User: How does a binder grip a site where greasy leucines and a tyrosine lie on strands, mixed with charged side chains and bordered by loops? It has to cover the nonpolar surface without stranding polar groups away from water. The target is the S1 motif domain of the rRNA biogenesis protein RRP5 from Arabidopsis thaliana, and the binder is a nanobody.

Target sequence: GDIFDEAKVVRIDKSGLLLELPSKPTPTPAYVSTYDAAGDEVTKLEKKFKEGNHIRVRVLGLKQMEGLAVGTLK

Starting nanobody: EVQLVESGGGLVQPGGSLTLSCAASGFTFSTAIMAWYRQAPGKKRELVAGVSGGGLAMYMDSVKGRFTISRDNAKNSVYLQMNSLRAEDTAVYYCAAIDVRNPDLDYWGQGTLVTVSS

Backbone model:
């Protein structure tokens, strides 16, 4: 459950978002599904988000051996 | 039961190419995040590349431009095309799956060895 107030949007497609969490020493990649970003699976995410923007995200889990996260905007 | 089975590893010269494959079963493949990790002798296992169920790919900087991750949801398979291989790419490569609805659960394959050597 960690919250990052300034995750950077790196990629947007119909299935979700790829973000960078501002962790140290290097950013952690994070995926957010369309459902976790918008509350449905049909919202066109490019209408709500822009690459380069910073958004607030809550991490749902964390891989123990490598920094790859899954998040939600809800 | 969940299975992830890697194949395609082997011995290759520097500058060469290999394609790794991972066949998956026992879980909903089409929505899972699939990833490749690698572990060199004496080192921690590290992320190499990932791809979402919808095909959104990411790469660690050390492999960008040389490696390509892809998936075929019809065959429940994920691939890693490795080009311009270097000695530092020598490692056991692992296929991994993350269930986005249960992200504390991850699944790992047994690994396939890639050796880059003259």
């Amino acid at each position: 459950g960690d919250i990052f107030d300034e995750a950077k949007v790196v990629r947007i497609d119909k299935s979700g978002l790829l973000l960078e969490l501002p962790s140290k020493p290097t950013p952690t990649p994070a995926y957010v599904s369309t459902y976790d970003a918008a509350g449905d699976e049909v919202t066109k995410l490019e209408k709500k988000f822009k690459e380069g923007n910073h958004i607030r995200v809550r991490v749902l889990g964390l891989k123990q051996m490598e920094g790859l996260a899954v998040g939600t905007l809800k | 039961e969940v299975q992830l089975v890697e194949s395609g590893g082997g011995l290759v010269q520097p500058g060469g190419s290999l394609t790794l494959s991972c066949a998956a079963s026992g879980f909903t493949f089409s929505t899972a995040i699939m990833a490749w990790y690698r572990q060199a002798p004496g080192k921690k296992r590290e992320l190499v590349a990932g791809v979402s169920g919808g095909g959104l790919a990411m790469y660690m900087d050390s492999v960008k431009g040389r490696f390509t991750i892809s998936r075929d949801n019809a065959k429940n398979s994920v691939y890693l095309q490795m080009n311009s291989l270097r000695a530092e790419d020598t490692a056991v490569y692992y296929c991994a799956a993350i269930d986005v609805r249960n992200p504390d659960l991850d699944y790992w394959g047994q690994g396939t060895l890639v050796t880059v050597s003259s």

Reply: That depends on both shape and chemistry, which substitutions in the nanobody can probe. All structures and outcomes here are model predictions, and none is an experimental measurement. Each candidate is built on and compared with the best design so far, called the parent sequence. Numbering runs sequentially along each chain, with no antibody scheme.

User: What does Met58Tyr do in CDR2?

Reply: Met58 lies against target Leu18, Pro29 and Tyr31. The candidate ranks about level with the parent sequence, so methionine stays. Tyrosine keeps only the Pro29 contact, while binder Ile98 picks up target Val70, which may offset the loss.

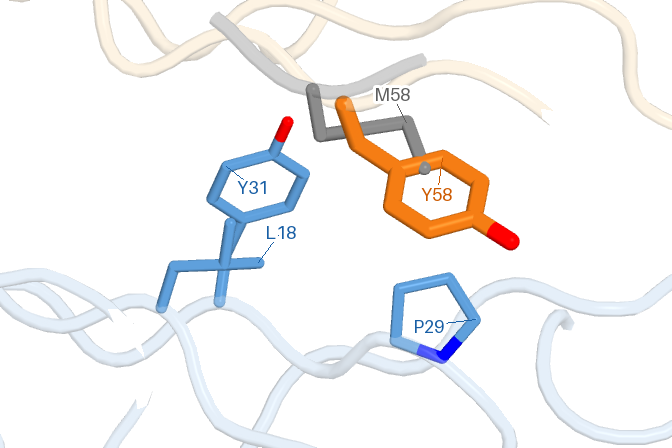
Met58Tyr beside target Leu18, Pro29 and Tyr31, with the old side chain gray, the new one orange and target residues blue. Only one of the repeated predictions is pictured each time, with dashes for its possible hydrogen bonds; the text goes by what most predictions agree on, which may be fewer bonds.

User: What about Ile98Ala, Arg101Glu and Pro103Leu together in CDR3?

Reply: Ile98 touches target Lys63 and Leu68, Pro103 touches target Leu60 and Gly61, and Arg101 has no steady partner. Predicted affinity increases, and this candidate becomes the parent sequence.

Ala98 now meets target Leu62 and Met65, Leu103 meets target Leu60 and Val70, and Glu101 stays unengaged. Target Met65 also settles against binder Tyr37 and Ala96, with a hydrogen bond from Tyr37 to its backbone. Binder Asp106 loses its packing and salt bridge with target Lys63. The smaller residue at 98 plausibly makes room for Met65, though no single substitution can take the credit.

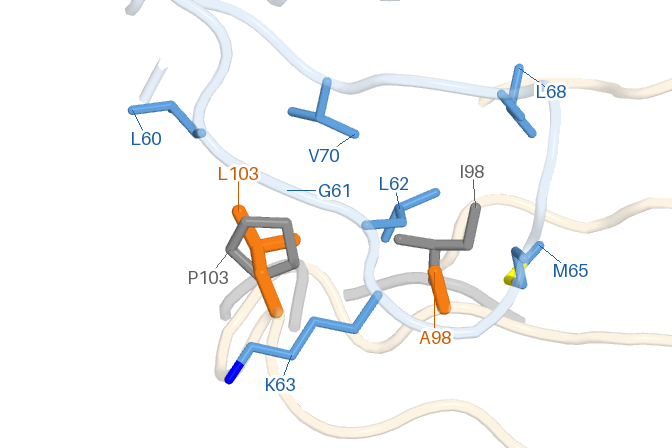
Pro103Leu and Ile98Ala with target Leu60, Leu62, Lys63, Met65, Leu68 and Val70.

User: How do Ala35Val, Ala57Tyr and Ala98Met fare?

Reply: Ala35 in CDR1 grazes target Met65 and Leu68, the backbone of Ala57 in CDR2 hydrogen-bonds to target Arg11, and Ala98 contacts target Leu62 and Met65. The candidate ranks far lower and is dropped. The model finds no reliable pose, so crowding around Met65 is only a guess.

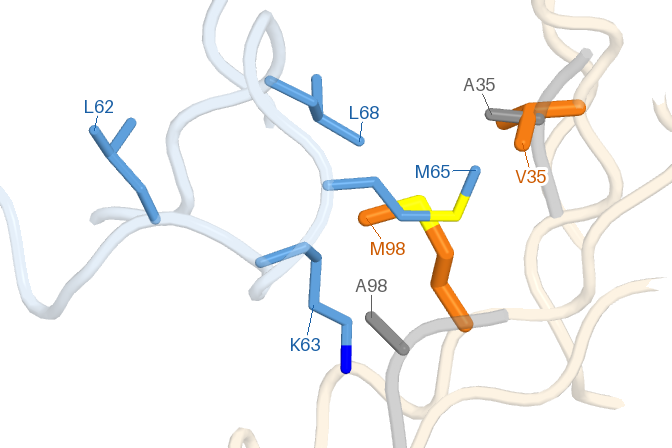
Ala98Met and Ala35Val near target Leu62, Lys63, Met65 and Leu68.

User: Binder Ile33 in CDR1 rests on target Tyr31. What happens with Ile33Met?

Reply: Computed binding goes down sharply, so isoleucine stays. Methionine still touches Tyr31 and also reaches target Leu68. However, binder Gly50 and Leu56 lose their backbone hydrogen bonds to Tyr31, and Leu56 loses contact with target Asp13. The longer side chain seems to push CDR2 out of alignment, a cost that extra nonpolar contact does not repay.

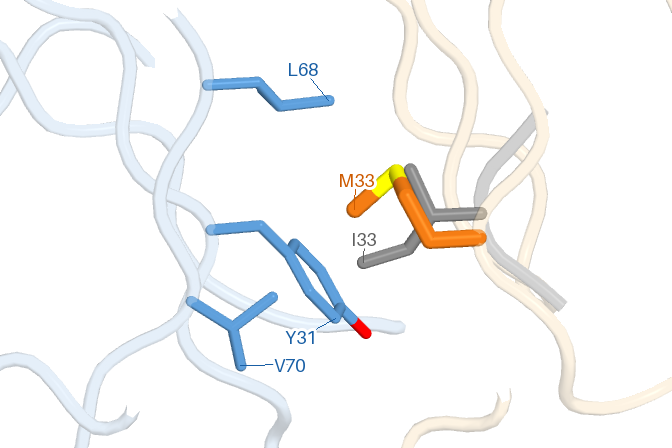
Ile33Met with target Tyr31, Leu68 and Val70.

User: And Ile33Leu with Ser52Leu and Gly54Asp?

Reply: Ile33 and Ser52 both lean on target Tyr31, while Gly54 in CDR2 brushes target Asp13 and Ser15. By the model, this candidate is much less likely to bind, and it is set aside. No dependable complex emerges. The leucines may fit poorly around Tyr31, or the aspartate may repel Asp13.

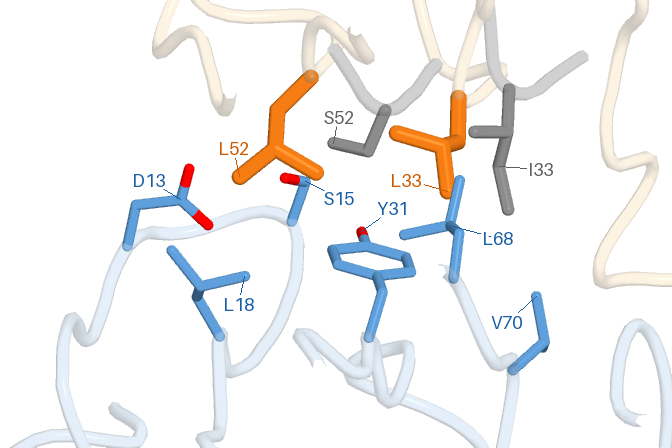
Ile33Leu and Ser52Leu near target Asp13, Ser15, Leu18 and Tyr31.

User: What comes of Gly50Asn, Ser52Ile and Asp106Glu?

Reply: Gly50 makes a backbone hydrogen bond to target Tyr31, Ser52 sits against the same residue, and Asp106 now touches target Gln64 and Met65. Predicted affinity decreases steeply, leaving the parent sequence in place. The placement is uncertain, but added bulk beside Tyr31 is a reasonable suspect.

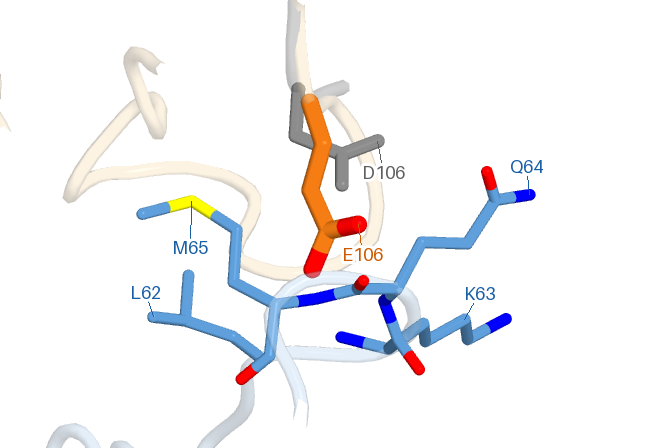
Asp106Glu laid onto the parent's pose, near target Lys63, Gln64 and Met65.

User: What does Asp106Ser do alone?

Reply: It replaces that same CDR3 aspartate beside target Gln64 and Met65. The candidate is expected to be a stronger binder and becomes the parent sequence. Ser106 keeps the Met65 contact, and binder Leu103 gains target Leu62. With its salt bridge to target Lys63 already gone, the aspartate may have been an unpaired charge at a nonpolar patch, where a small neutral side chain is easier to shield from water.

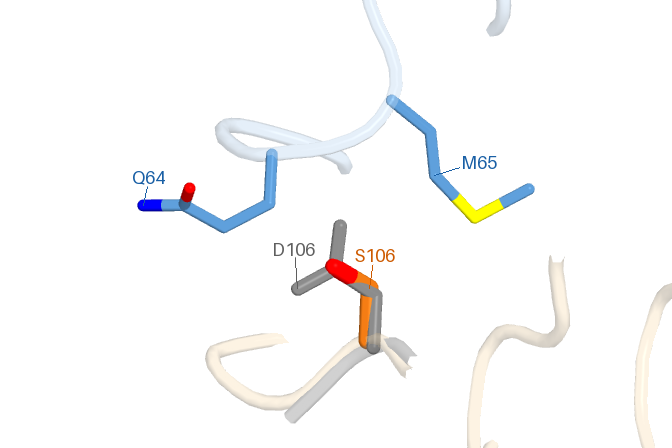
Asp106Ser beside target Gln64 and Met65.

User: How about Ala57Asp, Ala98Tyr and Ser106Arg?

Reply: Ala57 bonds through its backbone to target Arg11, Ala98 touches target Leu62 and Met65, and Ser106 touches Met65. This combination ranks much lower and is not kept.

Asp57 retains the backbone bond and adds a salt bridge to Arg11. Tyr98 contacts target Lys63 and Val70, and Arg106 touches Met65 and hydrogen-bonds to its backbone. Target Glu66 gains a salt bridge with binder Arg45 and contacts with binder Tyr37 and Trp108. Yet Met65 loses its packing with binder Tyr37 and Ala96 and its hydrogen bond from Tyr37. Seating that methionine may matter more than gaining salt bridges.

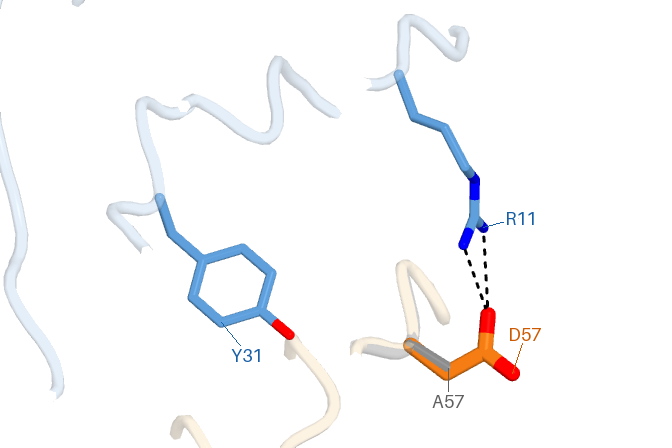
Ala57Asp with target Arg11 and Tyr31.

User: What is the effect of Gly50Lys, where the binder backbone bonds to target Tyr31?

Reply: A large drop in computed binding follows, and glycine stays. The model cannot settle on a pose. Glycine has no side chain, so it probably allows a close approach that lysine obstructs.

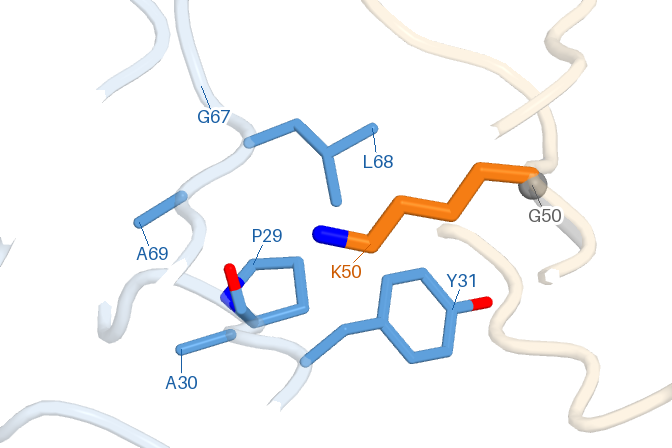
Gly50Lys laid onto the parent's pose, near target Pro29, Tyr31 and Leu68.

User: And Ala57Tyr by itself, at the backbone contact with target Arg11?

Reply: The candidate is expected to be a far weaker binder and is discarded. With no trustworthy structure, contacts cannot explain why, although a large ring might disturb this stretch of CDR2. This substitution could have sufficed to sink the earlier combination containing it.

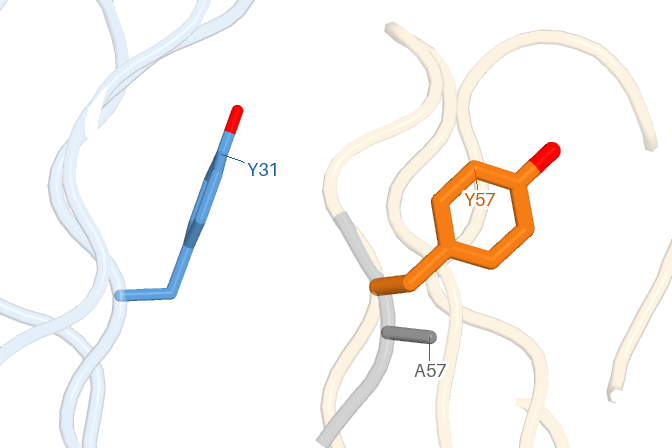
Ala57Tyr near target Tyr31.

User: Does Gly50Tyr, an aromatic residue at the backbone contact with target Tyr31, change things?

Reply: It ranks far below the parent sequence, which stands, and yields no convincing pose. Since charged and aromatic replacements both fare badly, lack of room is a likelier cause than charge.

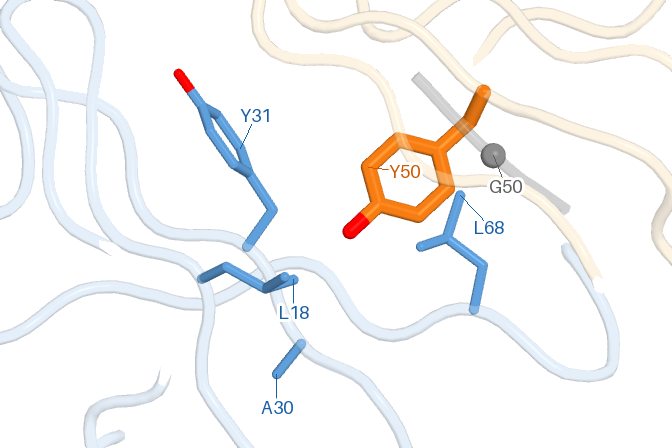
Gly50Tyr with target Leu18, Ala30, Tyr31 and Leu68.

User: What about Ser52Met, Leu56Asn and Ala96Met?

Reply: Ser52 touches target Tyr31, and Ala96 touches target Met65. Leu56 spreads across target Arg11, Asp13, Gly16, Leu17 and Tyr31, and its backbone bonds to Tyr31. Binding becomes much less likely, by the model, so none is retained. The geometry is unresolved. Asparagine may give up leucine's nonpolar coverage, while the methionines may overfill tight spaces.

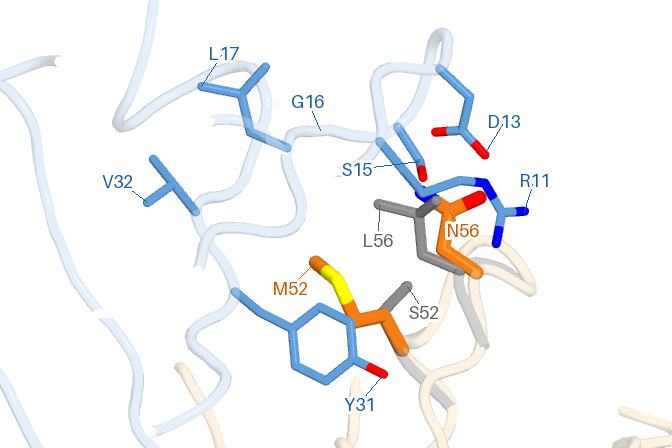
Leu56Asn and Ser52Met laid onto the parent's pose, near target Arg11, Asp13, Leu17 and Tyr31.

User: How do Leu56Trp, Ala98Phe and Leu103Trp compare?

Reply: Leu56 covers the patch around target Arg11 and Tyr31, Ala98 meets target Leu62 and Met65, and Leu103 meets target Leu60, Leu62 and Val70. Predicted affinity decreases greatly, and the parent sequence is kept. No arrangement is predicted with confidence. All the replacements remain hydrophobic, which points toward size or shape as the trouble.

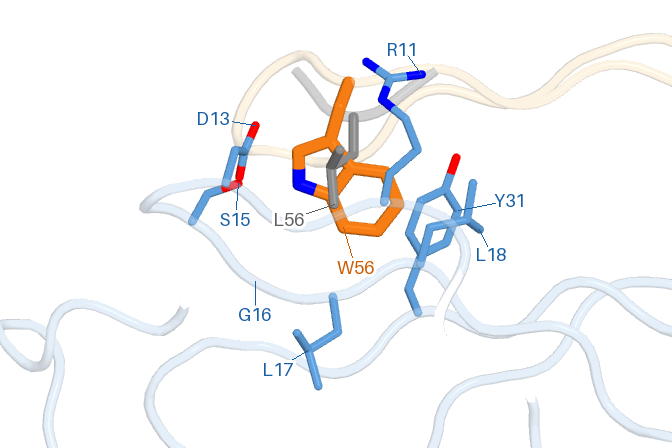
Leu56Trp laid onto the parent's pose, near target Arg11, Asp13, Leu17 and Tyr31.

User: Binder Gly54 only skims target Asp13 and Ser15. What does Gly54Arg do?

Reply: Computed binding goes far down, so the substitution is rejected. Arginine could in principle pair with Asp13, but there is no reliable pose to support that. The loop may depend on backbone angles that glycine adopts most easily.

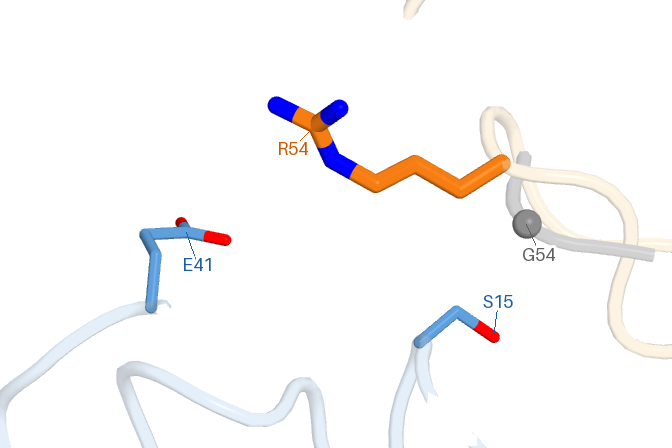
Gly54Arg with target Ser15 and Glu41.

User: And Gly54Asn, at that same light contact with target Asp13 and Ser15?

Reply: This also ranks far lower, without a settled pose, and glycine remains. A modest neutral side chain fares poorly just as a long charged one does, which suggests a need for glycine's flexibility or tiny size.

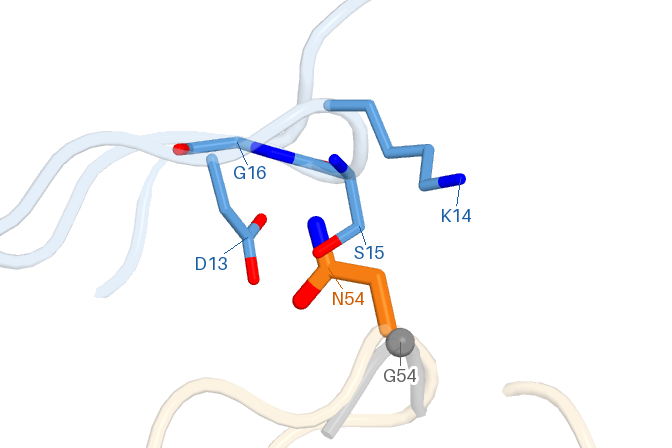
Gly54Asn laid onto the parent's pose, near target Asp13, Lys14, Ser15 and Gly16.

User: What follows from Leu56Gln, Ala57Val and Ala96Tyr?

Reply: Leu56 spans the patch around target Arg11 and Tyr31, Ala57 bonds to Arg11, and Ala96 lies against target Met65. The model expects a much weaker binder, and the parent sequence holds. It offers no firm placement, so polarity at 56, branching at 57 and bulk at 96 all remain possible causes.

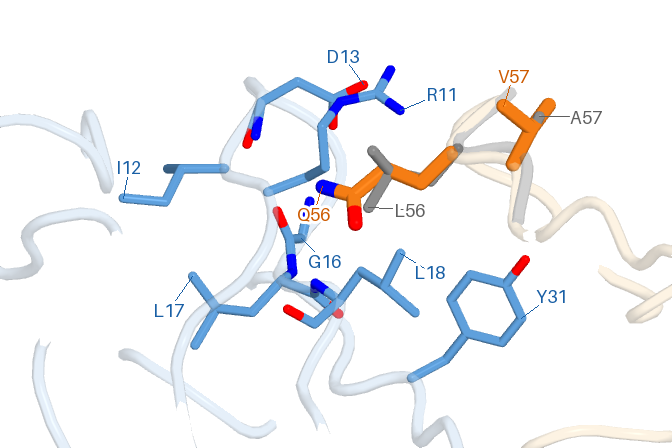
Leu56Gln and Ala57Val laid onto the parent's pose, near target Arg11, Asp13, Leu17 and Tyr31.

User: What about Gly50Ile, Ala96Phe and Ala97Leu?

Reply: Gly50 bonds to target Tyr31, Ala96 contacts target Met65, and Ala97 only just reaches Met65. The candidate ranks far lower and is not carried forward. Its pose is unreliable. The outcome fits the other Gly50 replacements, though crowding near Met65 may contribute.

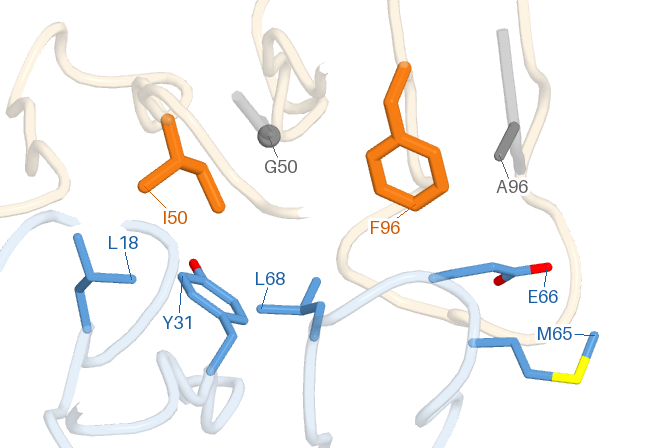
Gly50Ile and Ala96Phe with target Leu18, Tyr31, Met65, Glu66 and Leu68.

User: Which design comes out best overall?

Reply: It is the one carrying Ile98Ala, Arg101Glu, Pro103Leu and Asp106Ser. It ranks far higher than the starting nanobody, and its interface is predicted with confidence.

Final sequence: EVQLVESGGGLVQPGGSLTLSCAASGFTFSTAIMAWYRQAPGKKRELVAGVSGGGLAMYMDSVKGRFTISRDNAKNSVYLQMNSLRAEDTAVYYCAAADVENLDLSYWGQGTLVTVSS

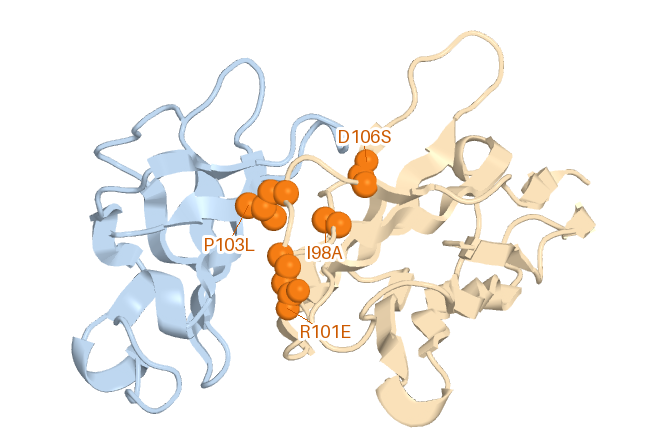
The whole final complex, with the target pale blue, the binder pale orange and side chains that differ from the start as orange spheres.

User: So what does this target want from a binder?

Reply: The predictions favor a close fit in two regions. One centers on target Tyr31, which takes hydrogen bonds from the backbone of binder Gly50, Val51 and Leu56 and is surrounded by binder Ile33, Ser52, Leu56 and Met58. Nearby, the backbone of binder Ala57 bonds to target Arg11. Single substitutions support keeping glycine at 50 and 54, isoleucine over methionine at 33, and alanine over tyrosine at 57, while position 58 accepts methionine or tyrosine. Small Ser52 and aliphatic Leu56 also look worth keeping, though they change only in combinations.

The other region centers on target Met65, cradled by binder Tyr37, Ala96, Ala98, Ser106 and Trp108, with Tyr37 hydrogen-bonding to the backbone of target Met65 and Glu66. Here the predictions favor serine over aspartate at 106 and, on the evidence of combinations, small residues at 96 and 98. Binder Leu103 covers target Leu60, Leu62 and Val70, and binder Leu47 covers target Leu68.

They disfavor bulk where the chains approach closely, and new salt bridges or nonpolar contacts that come at the expense of the hydrogen bonds to Tyr31 or the seat for Met65.